# A minibinder for a Chromobacterium lysozyme inhibitor domain

The starting design is a helical minibinder of 78 residues that rests mainly with helices 3 and 4 against its target, a C-type lysozyme inhibitor domain-containing protein from Chromobacterium. All structures and binding effects described here are computed, not measured.

Target sequence: MKNKLLLPLALLPVLAWADCGAGAKTVFACTTKAGKKVELCDAGKTIRYAFGKPGAPEIALSVERKRASTGQWTGVGSPSYTVNVPNGDTVYTVFWGVDRNVESLPVEAGVHVYVKEKWAATVYCSGKKPILQEMEDIKLPAEVI

Starting design: MSDEEIIKKIKKLLDEIDKDPNNEEKQEEAEKELDKLGKKHGKTKNFKGIFPPVYHLLKMNKHLDDEDFLKVILKILE

Predicted complex (target, then binder):
Amino acid sequence: MKNKLLLPLALLPVLAWADCGAGAKTVFACTTKAGKKVELCDAGKTIRYAFGKPGAPEIALSVERKRASTGQWTGVGSPSYTVNVPNGDTVYTVFWGVDRNVESLPVEAGVHVYVKEKWAATVYCSGKKPILQEMEDIKLPAEVI
Amino acid sequence: MSDEEIIKKIKKLLDEIDKDPNNEEKQEEAEKELDKLGKKHGKTKNFKGIFPPVYHLLKMNKHLDDEDFLKVILKILE
């Protein structure tokens, strides 16, 4: 009995695969400098935003696609992409950009938080962890600038 | 004022806003300078009410020389 082969690995694949889930596409994911996860999912009819510990988010939102918006800045200067996810008076702006004026082409990515149209906070992705970004040309309403 | 002088002032204001993002007074001052530049170049659109989302575009591009930075500003006002 001491050498029983446990099959907990069958349960572990479920936990390892539970990001955006089946039927949704990950369009942004990163680990923040504080070690939390940011995740943005395209689930077709809805856009989902989650922030917090893996598997136990502090914030989890699902909004109709038409209520989200995107910023697509290309052609002049440094490229950047955003998705804006509203929740009442708060907007979570997931952002990714590259500074083309620095030879190393550094990436800036994370979430800006606006409350009642005021900048409340910015949470940055860690530069030492992988960043997934598929927000370029996402089909959402254009943000108003 | 010349475009260079206005742009220098805008870049200084962007640095101040980076240190104090909730400073509405500095945000409004930057909006006025950006609008001044846009009007000088024939734009009728202005930055009123949109500055916080635009700030990050300007921050990403503030290291451009003045000619290219102006192109970014004028594109935002299209």

The binder's L57, V72, K75 and I76 gather around target W73, while its P52 and H56 meet an aromatic patch containing target H112 and Y114. Binder M60, N61 and L64 reach the target loops carrying S78 and N101, and binder K45, I50 and V54 hold the target's last residue, I145.

Each mutant is built on the running best and compared with it. At first, that is the starting design.

## Helix 3 and its neighbours

Q: Binder P53 has no steady target contact, and L64 rests on target N101. True or false: P to F at position 53, with L to E at position 64, would boost predicted affinity.

A: False; predicted affinity stays about level, and the running best is unchanged. The binder adopts a different pose, with F53 against target H112 and E64 just grazing target K118. The new aromatic contact may only offset what the rearrangement gives up.

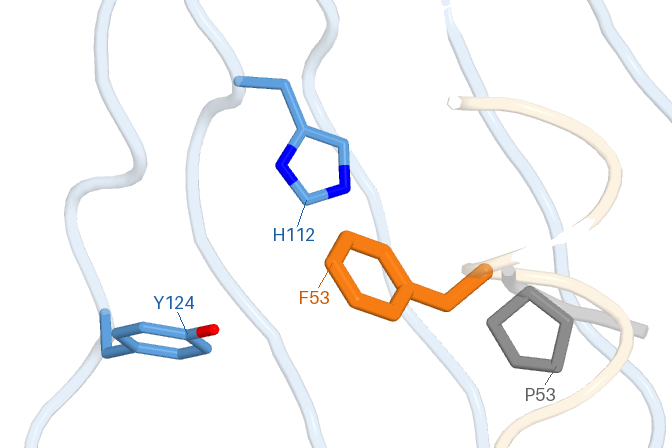
P to F at position 53 near target H112 and Y124, with the old binder laid onto the new pose (old side chain gray, new one orange, target residues blue). The close-ups each come from a single predicted structure, whose polar contacts are dashed; the text counts only contacts that most of the models share.

Q: Binder N61 hydrogen-bonds to the backbone of target S78, and V72 touches target W73 and V76. Would ordering N to L at position 61 and V to L at position 72 give me a better binder?

A: No, a far worse one is predicted, with no reliable placement on the target. Leucine's side chain cannot make asparagine's hydrogen bond and may crowd valine's space, so either replacement could be responsible.

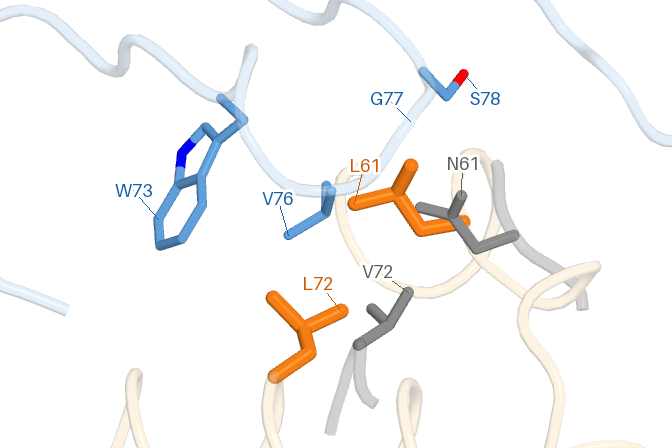
N to L at position 61 and V to L at position 72, with target W73, V76 and S78.

Q: Binder M60 lies against target S78, G97, D99 and E108, and I76 against target W73. Briefly: M to Q at position 60, I to L at position 76, and binding?

A: The pair impairs predicted binding. Binder Q60 touches target S78 and hydrogen-bonds to its backbone but loses methionine's other partners, while L76 touches target W73 and I145. The new bond may not repay the lost packing.

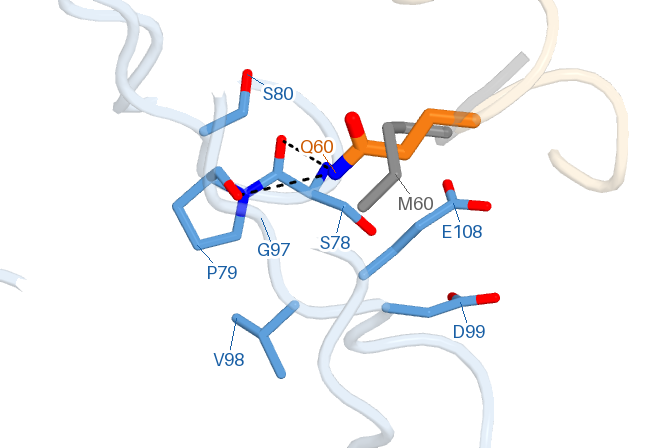
M to Q at position 60, with target S78, G97, D99 and E108.

Q: Binder H56 hydrogen-bonds to target H112 and Y114; K75 lies along target W73 and V76 and bonds to the T74 backbone. Can you tell me whether H to K at position 56, with K to D at position 75, damages the interface?

A: Yes, predicted binding suffers badly, and no dependable pose emerges. Lysine lacks a ring to lay against the aromatic patch, and aspartate is probably too short to cover the target's tryptophan.

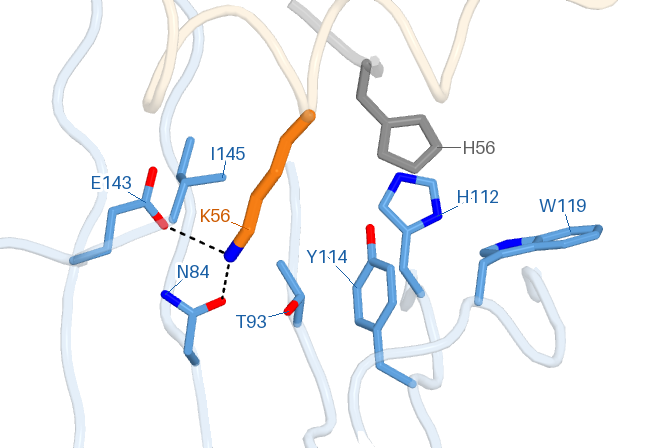
H to K at position 56, with target H112, Y114 and W119.

## The target's aromatic side chains and C-terminus

Q: Binder K45 hydrogen-bonds to the backbone of target I145, and P52 sits on target Y114. True or false: K to Q at position 45, with P to K at position 52, would raise predicted affinity.

A: False; predicted affinity goes down, and the pose becomes uncertain. A positive charge may suit the target's C-terminus, and proline's rigid ring may help shape the start of helix 3.

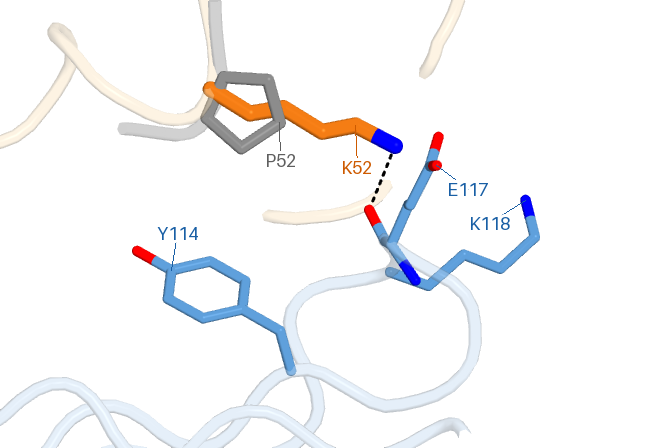
P to K at position 52, with target Y114, E117 and K118.

Q: Binder L57 and K75 both touch target W73, and K75 also meets target T74 and V76. Would ordering L to A at position 57 and K to R at position 75 give me a better binder than I have now?

A: No, a worse binder is expected, without a clear docking position. Alanine probably leaves a gap beside the tryptophan, and arginine, though still positive, may fit differently from lysine.

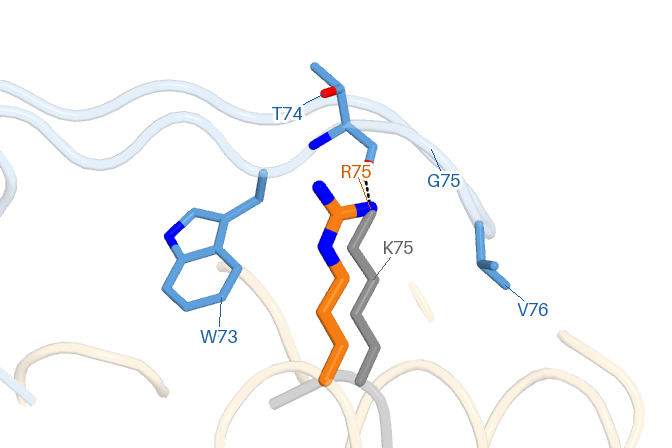
K to R at position 75, with target W73, T74 and V76.

Q: Binder P52 contacts target Y114, and L57 contacts target W73. Briefly: what do P to A at position 52 and L to E at position 57 do to binding?

A: They greatly impair predicted binding and leave no trustworthy pose. Burying a carboxylate where leucine met the tryptophan is a likely cost, though the lost proline may contribute.

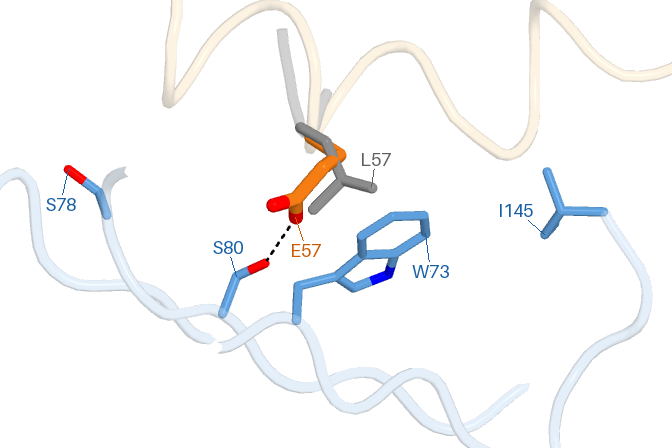
L to E at position 57, with target W73, S78, S80 and I145.

Q: Binder L64 touches target N101, and I76 touches target W73. Do L to F at position 64 and I to A at position 76 damage the interface?

A: Yes, binding is predicted to suffer severely, and the binder cannot be placed with confidence. Alanine may cover too little of the tryptophan, while phenylalanine may be too bulky for the target's polar loop.

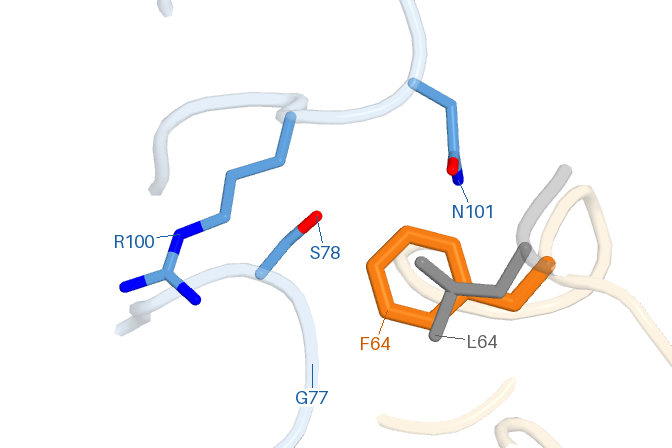
L to F at position 64, with target S78, R100 and N101.

Q: Binder E24 forms a salt bridge with target K118, and K45 bonds to the backbone of target I145. True or false: E to Q at position 24, with K to W at position 45, would boost predicted affinity.

A: False; computed affinity falls, with the pose left in doubt. Both replacements remove a charge, which plausibly weakens the electrostatic contacts that orient the binder.

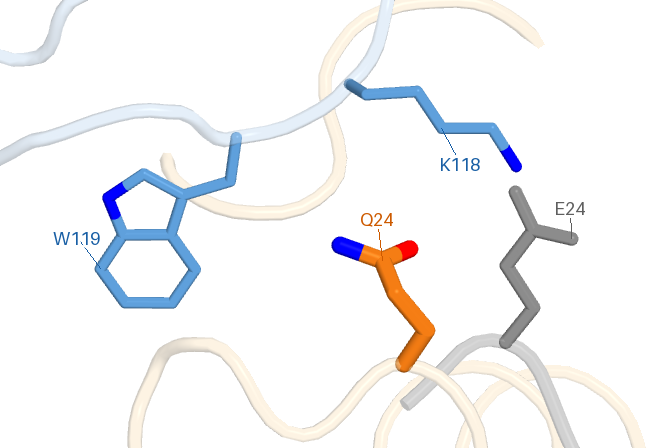
E to Q at position 24, with target K118 and W119.

Q: Binder I50 leans on target I145, and I76 on target W73. Would I get a better binder by ordering I to V at position 50 and I to F at position 76?

A: No, the prediction is a worse binder. Its V50 still touches target I145, and F76 reaches target W73 and I145, but binder K45 and V54 lose their hold on I145. Redistributing bulk may disturb the fit around the target's C-terminus.

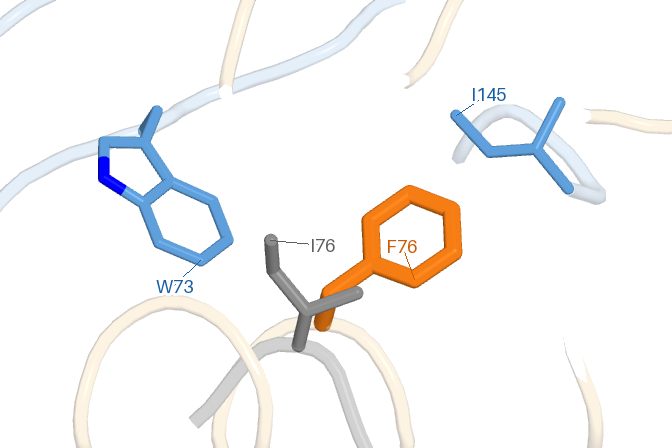
I to F at position 76, with target W73 and I145.

Q: Binder K45 and K75 bond to the target backbone at I145 and T74 respectively, and K75 also covers target W73 and V76. Briefly: K to V at position 45, K to Y at position 75, and binding?

A: Modelled binding is greatly impaired, and no convincing pose appears. Neither new side chain offers lysine's flexible reach and charged tip, which those backbone contacts may need.

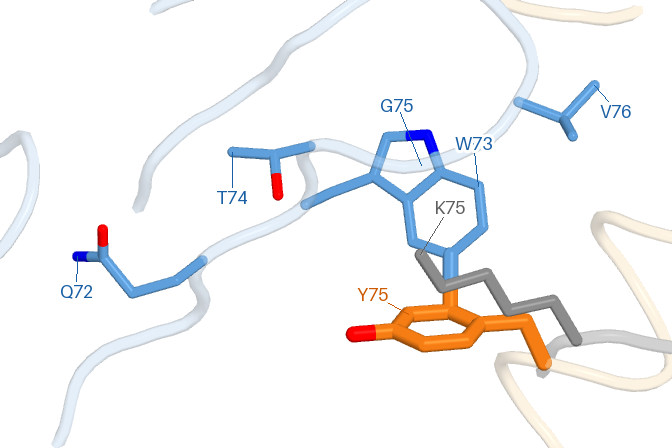
K to Y at position 75, with target W73, T74 and V76.

## The target's loops and the ends of helix 3

Q: Binder M60 touches target S78, G97, D99 and E108, and L64 touches target N101. Can you tell me whether M to H at position 60, with L to S at position 64, damages the interface?

A: No, predicted binding benefits greatly, and this mutant becomes the running best. Binder H60 nestles against target S78, G97 and V98 and hydrogen-bonds to the target backbone at S78, P79 and V98. Binder S64 bonds to target N101. Nearby, binder H63 gains a bond to target D99, and K71 meets target V76.

Exposed backbone probably suits a ring that can both pack and hydrogen-bond, and serine seems to suit the polar loop. The credit belongs to the pair, since neither is tested alone.

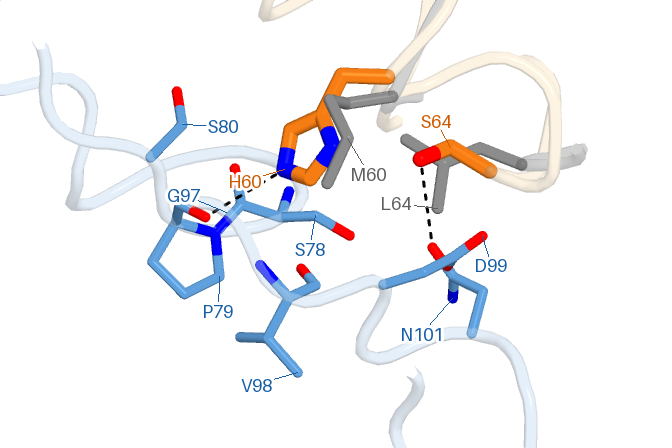
M to H at position 60 and L to S at position 64, with target S78, P79, V98 and N101.

Q: Binder S64 now bonds to target N101, while K75 meets target W73, T74 and V76. True or false: S to N at position 64, with K to L at position 75, would increase predicted affinity.

A: False; predicted affinity drops sharply, and the placement is unreliable. Leucine offers a greasy surface but no side-chain hydrogen bond, and asparagine may fit the loop less well than serine.

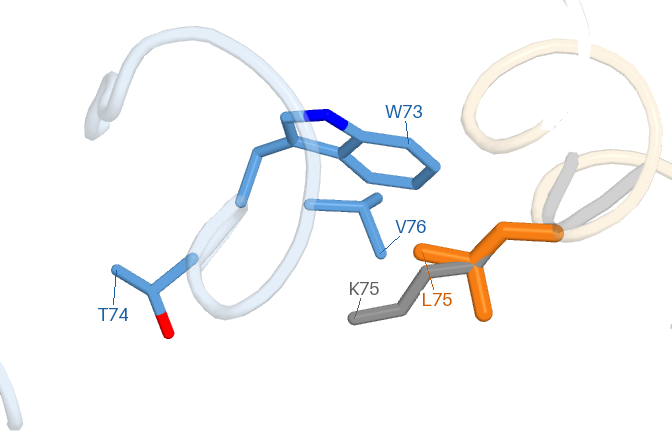
K to L at position 75 near target W73, T74 and V76, with the mutant laid onto the earlier design's pose.

Q: Binder P52 rests on target Y114; H63 bonds to target D99 and touches target V102. Would ordering P to D at position 52 and H to S at position 63 give me a better binder?

A: No, a far worse binder is predicted. Its D52 touches and hydrogen-bonds to target Y114 and W119, and S63 keeps the bond to target D99. Binder K59 gains a salt bridge to target E108, and V54 regains target I145.

However, position 63 no longer touches target V102, and binder H60 and K75 lose their bonds to target S78 and T74 respectively. These losses may matter, but the contacts do not explain so large a drop.

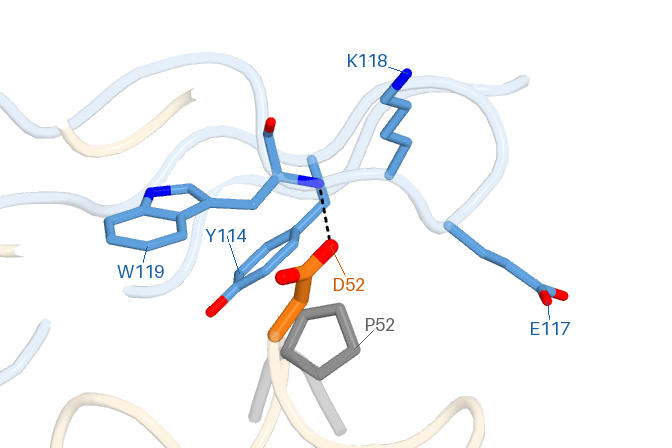
P to D at position 52, with target Y114 and W119.

Q: Binder H60 bonds to the target backbone at S78, P79 and V98, and V72 touches target W73 and V76. Briefly: H to A at position 60, V to D at position 72, and binding?

A: The pair severely impairs predicted binding, leaving no credible pose. Alanine removes the ring and its bonds, while aspartate puts charge against a hydrophobic patch; both probably hurt.

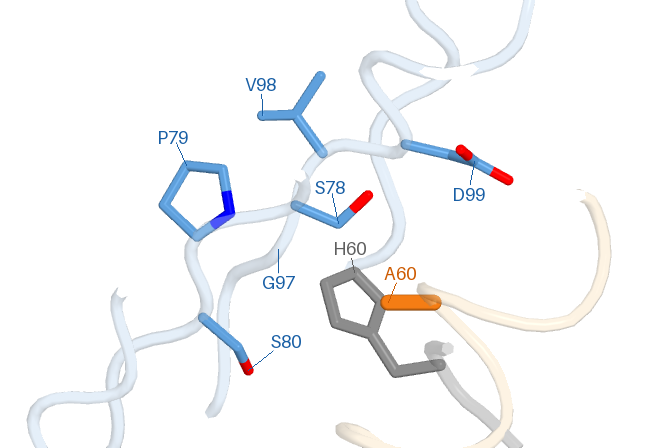
H to A at position 60, with target S78, P79, G97 and V98.

## Helix 3 beside the aromatic patch and C-terminus

Q: In the running best, binder P53 touches target I145, and H56 lies against target H112, Y114 and W119. Do P to Q at position 53 and H to F at position 56 harm the interface?

A: No, binding is predicted to benefit, and this mutant becomes the running best, retaining H60 and S64. Binder F56 presses on target H112 and W119, while Q53 only brushes target Y114 and E117. Binder V54 regains target I145, although P52 leaves target Y114 and H60 loses its bond to target S78.

A nonpolar ring may suit this patch better, and removing a proline may let helix 3 settle. Their contributions cannot be separated.

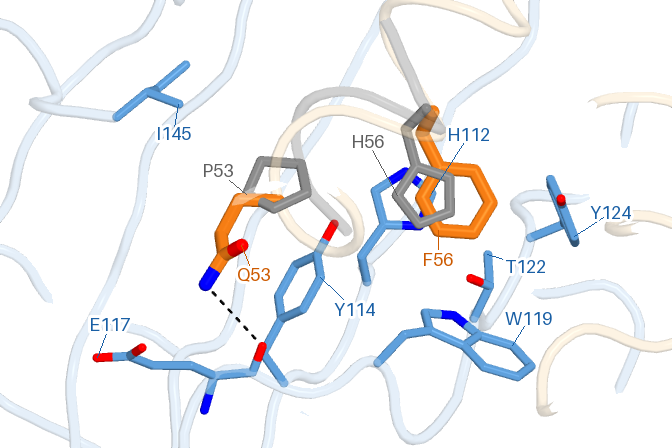
H to F at position 56 and P to Q at position 53, with target H112, Y114, E117 and W119.

Q: Binder I50 and V54 both contact target I145. True or false: I to S at position 50, with V to I at position 54, would boost predicted affinity.

A: False; predicted affinity falls steeply, and the pose is unresolved. Serine probably removes hydrophobic cover from target I145, and the larger isoleucine may crowd it.

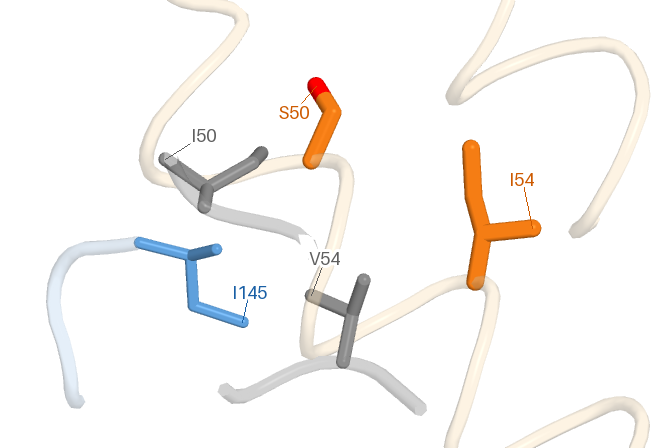
I to S at position 50 and V to I at position 54 near target I145, with the mutant laid onto the earlier design's pose.

Q: Binder F56 touches target H112 and W119, and N61 bonds to the backbone of target S78. Would ordering F to H at position 56 and N to H at position 61 give me a better binder?

A: No, a far worse binder is expected. The pose shifts: binder H56 bonds to target N84, Y114 and E143, and H61 moves to target K118 and W119. Binder I50 loses target I145, and D68 loses its salt bridge with target R100. Since earlier designs tolerate H56, suspicion falls mainly on position 61, though that replacement is not isolated.

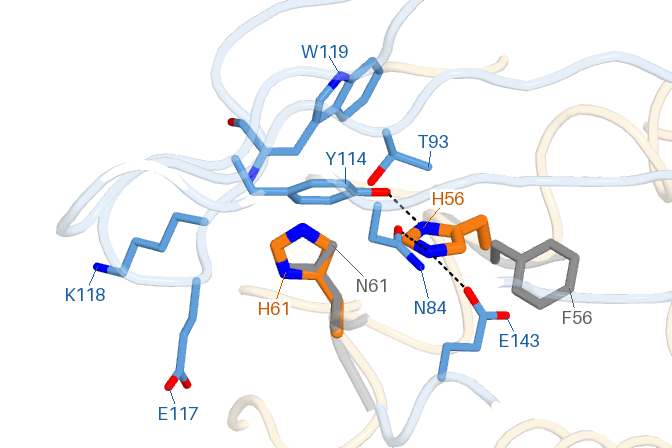
F to H at position 56 and N to H at position 61 near target Y114, K118 and W119, with the old binder laid onto the new pose.

## The whole interface

The best design overall carries P to Q at position 53, H to F at position 56, M to H at position 60 and L to S at position 64. It is predicted to bind far better than the starting design, with a confidently modelled interface.

Final design: MSDEEIIKKIKKLLDEIDKDPNNEEKQEEAEKELDKLGKKHGKTKNFKGIFPQVYFLLKHNKHSDDEDFLKVILKILE

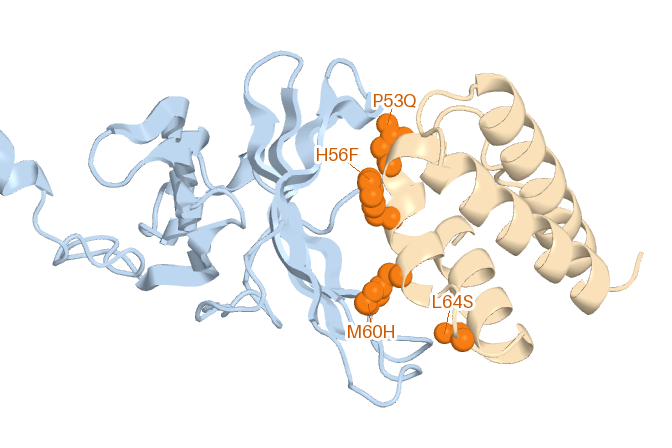
The final complex, with the target pale blue, the binder pale orange and side chains that differ from the start as orange spheres.

Because replacements come in pairs, preferences at single positions remain inferences. Around target W73 and V76, the predictions favor closely fitted aliphatic side chains, binder L57, V72 and I76, with K75 supplying both packing and a bond to the target backbone. At target I145 they favor hydrophobic binder I50 and V54, and at target H112 and W119, an aromatic ring such as binder F56.

Along the target's loops, they favor compact hydrogen-bonding side chains: binder H60, N61, H63 and S64. Binder E24 and D68 add salt bridges to target K118 and R100.

The predictions argue against acidic residues beside target W73, against resizing the aliphatic side chains, and against replacing binder K45, P52, N61 or K75. They favor new contacts that preserve the existing fit over those that come with a displaced binder.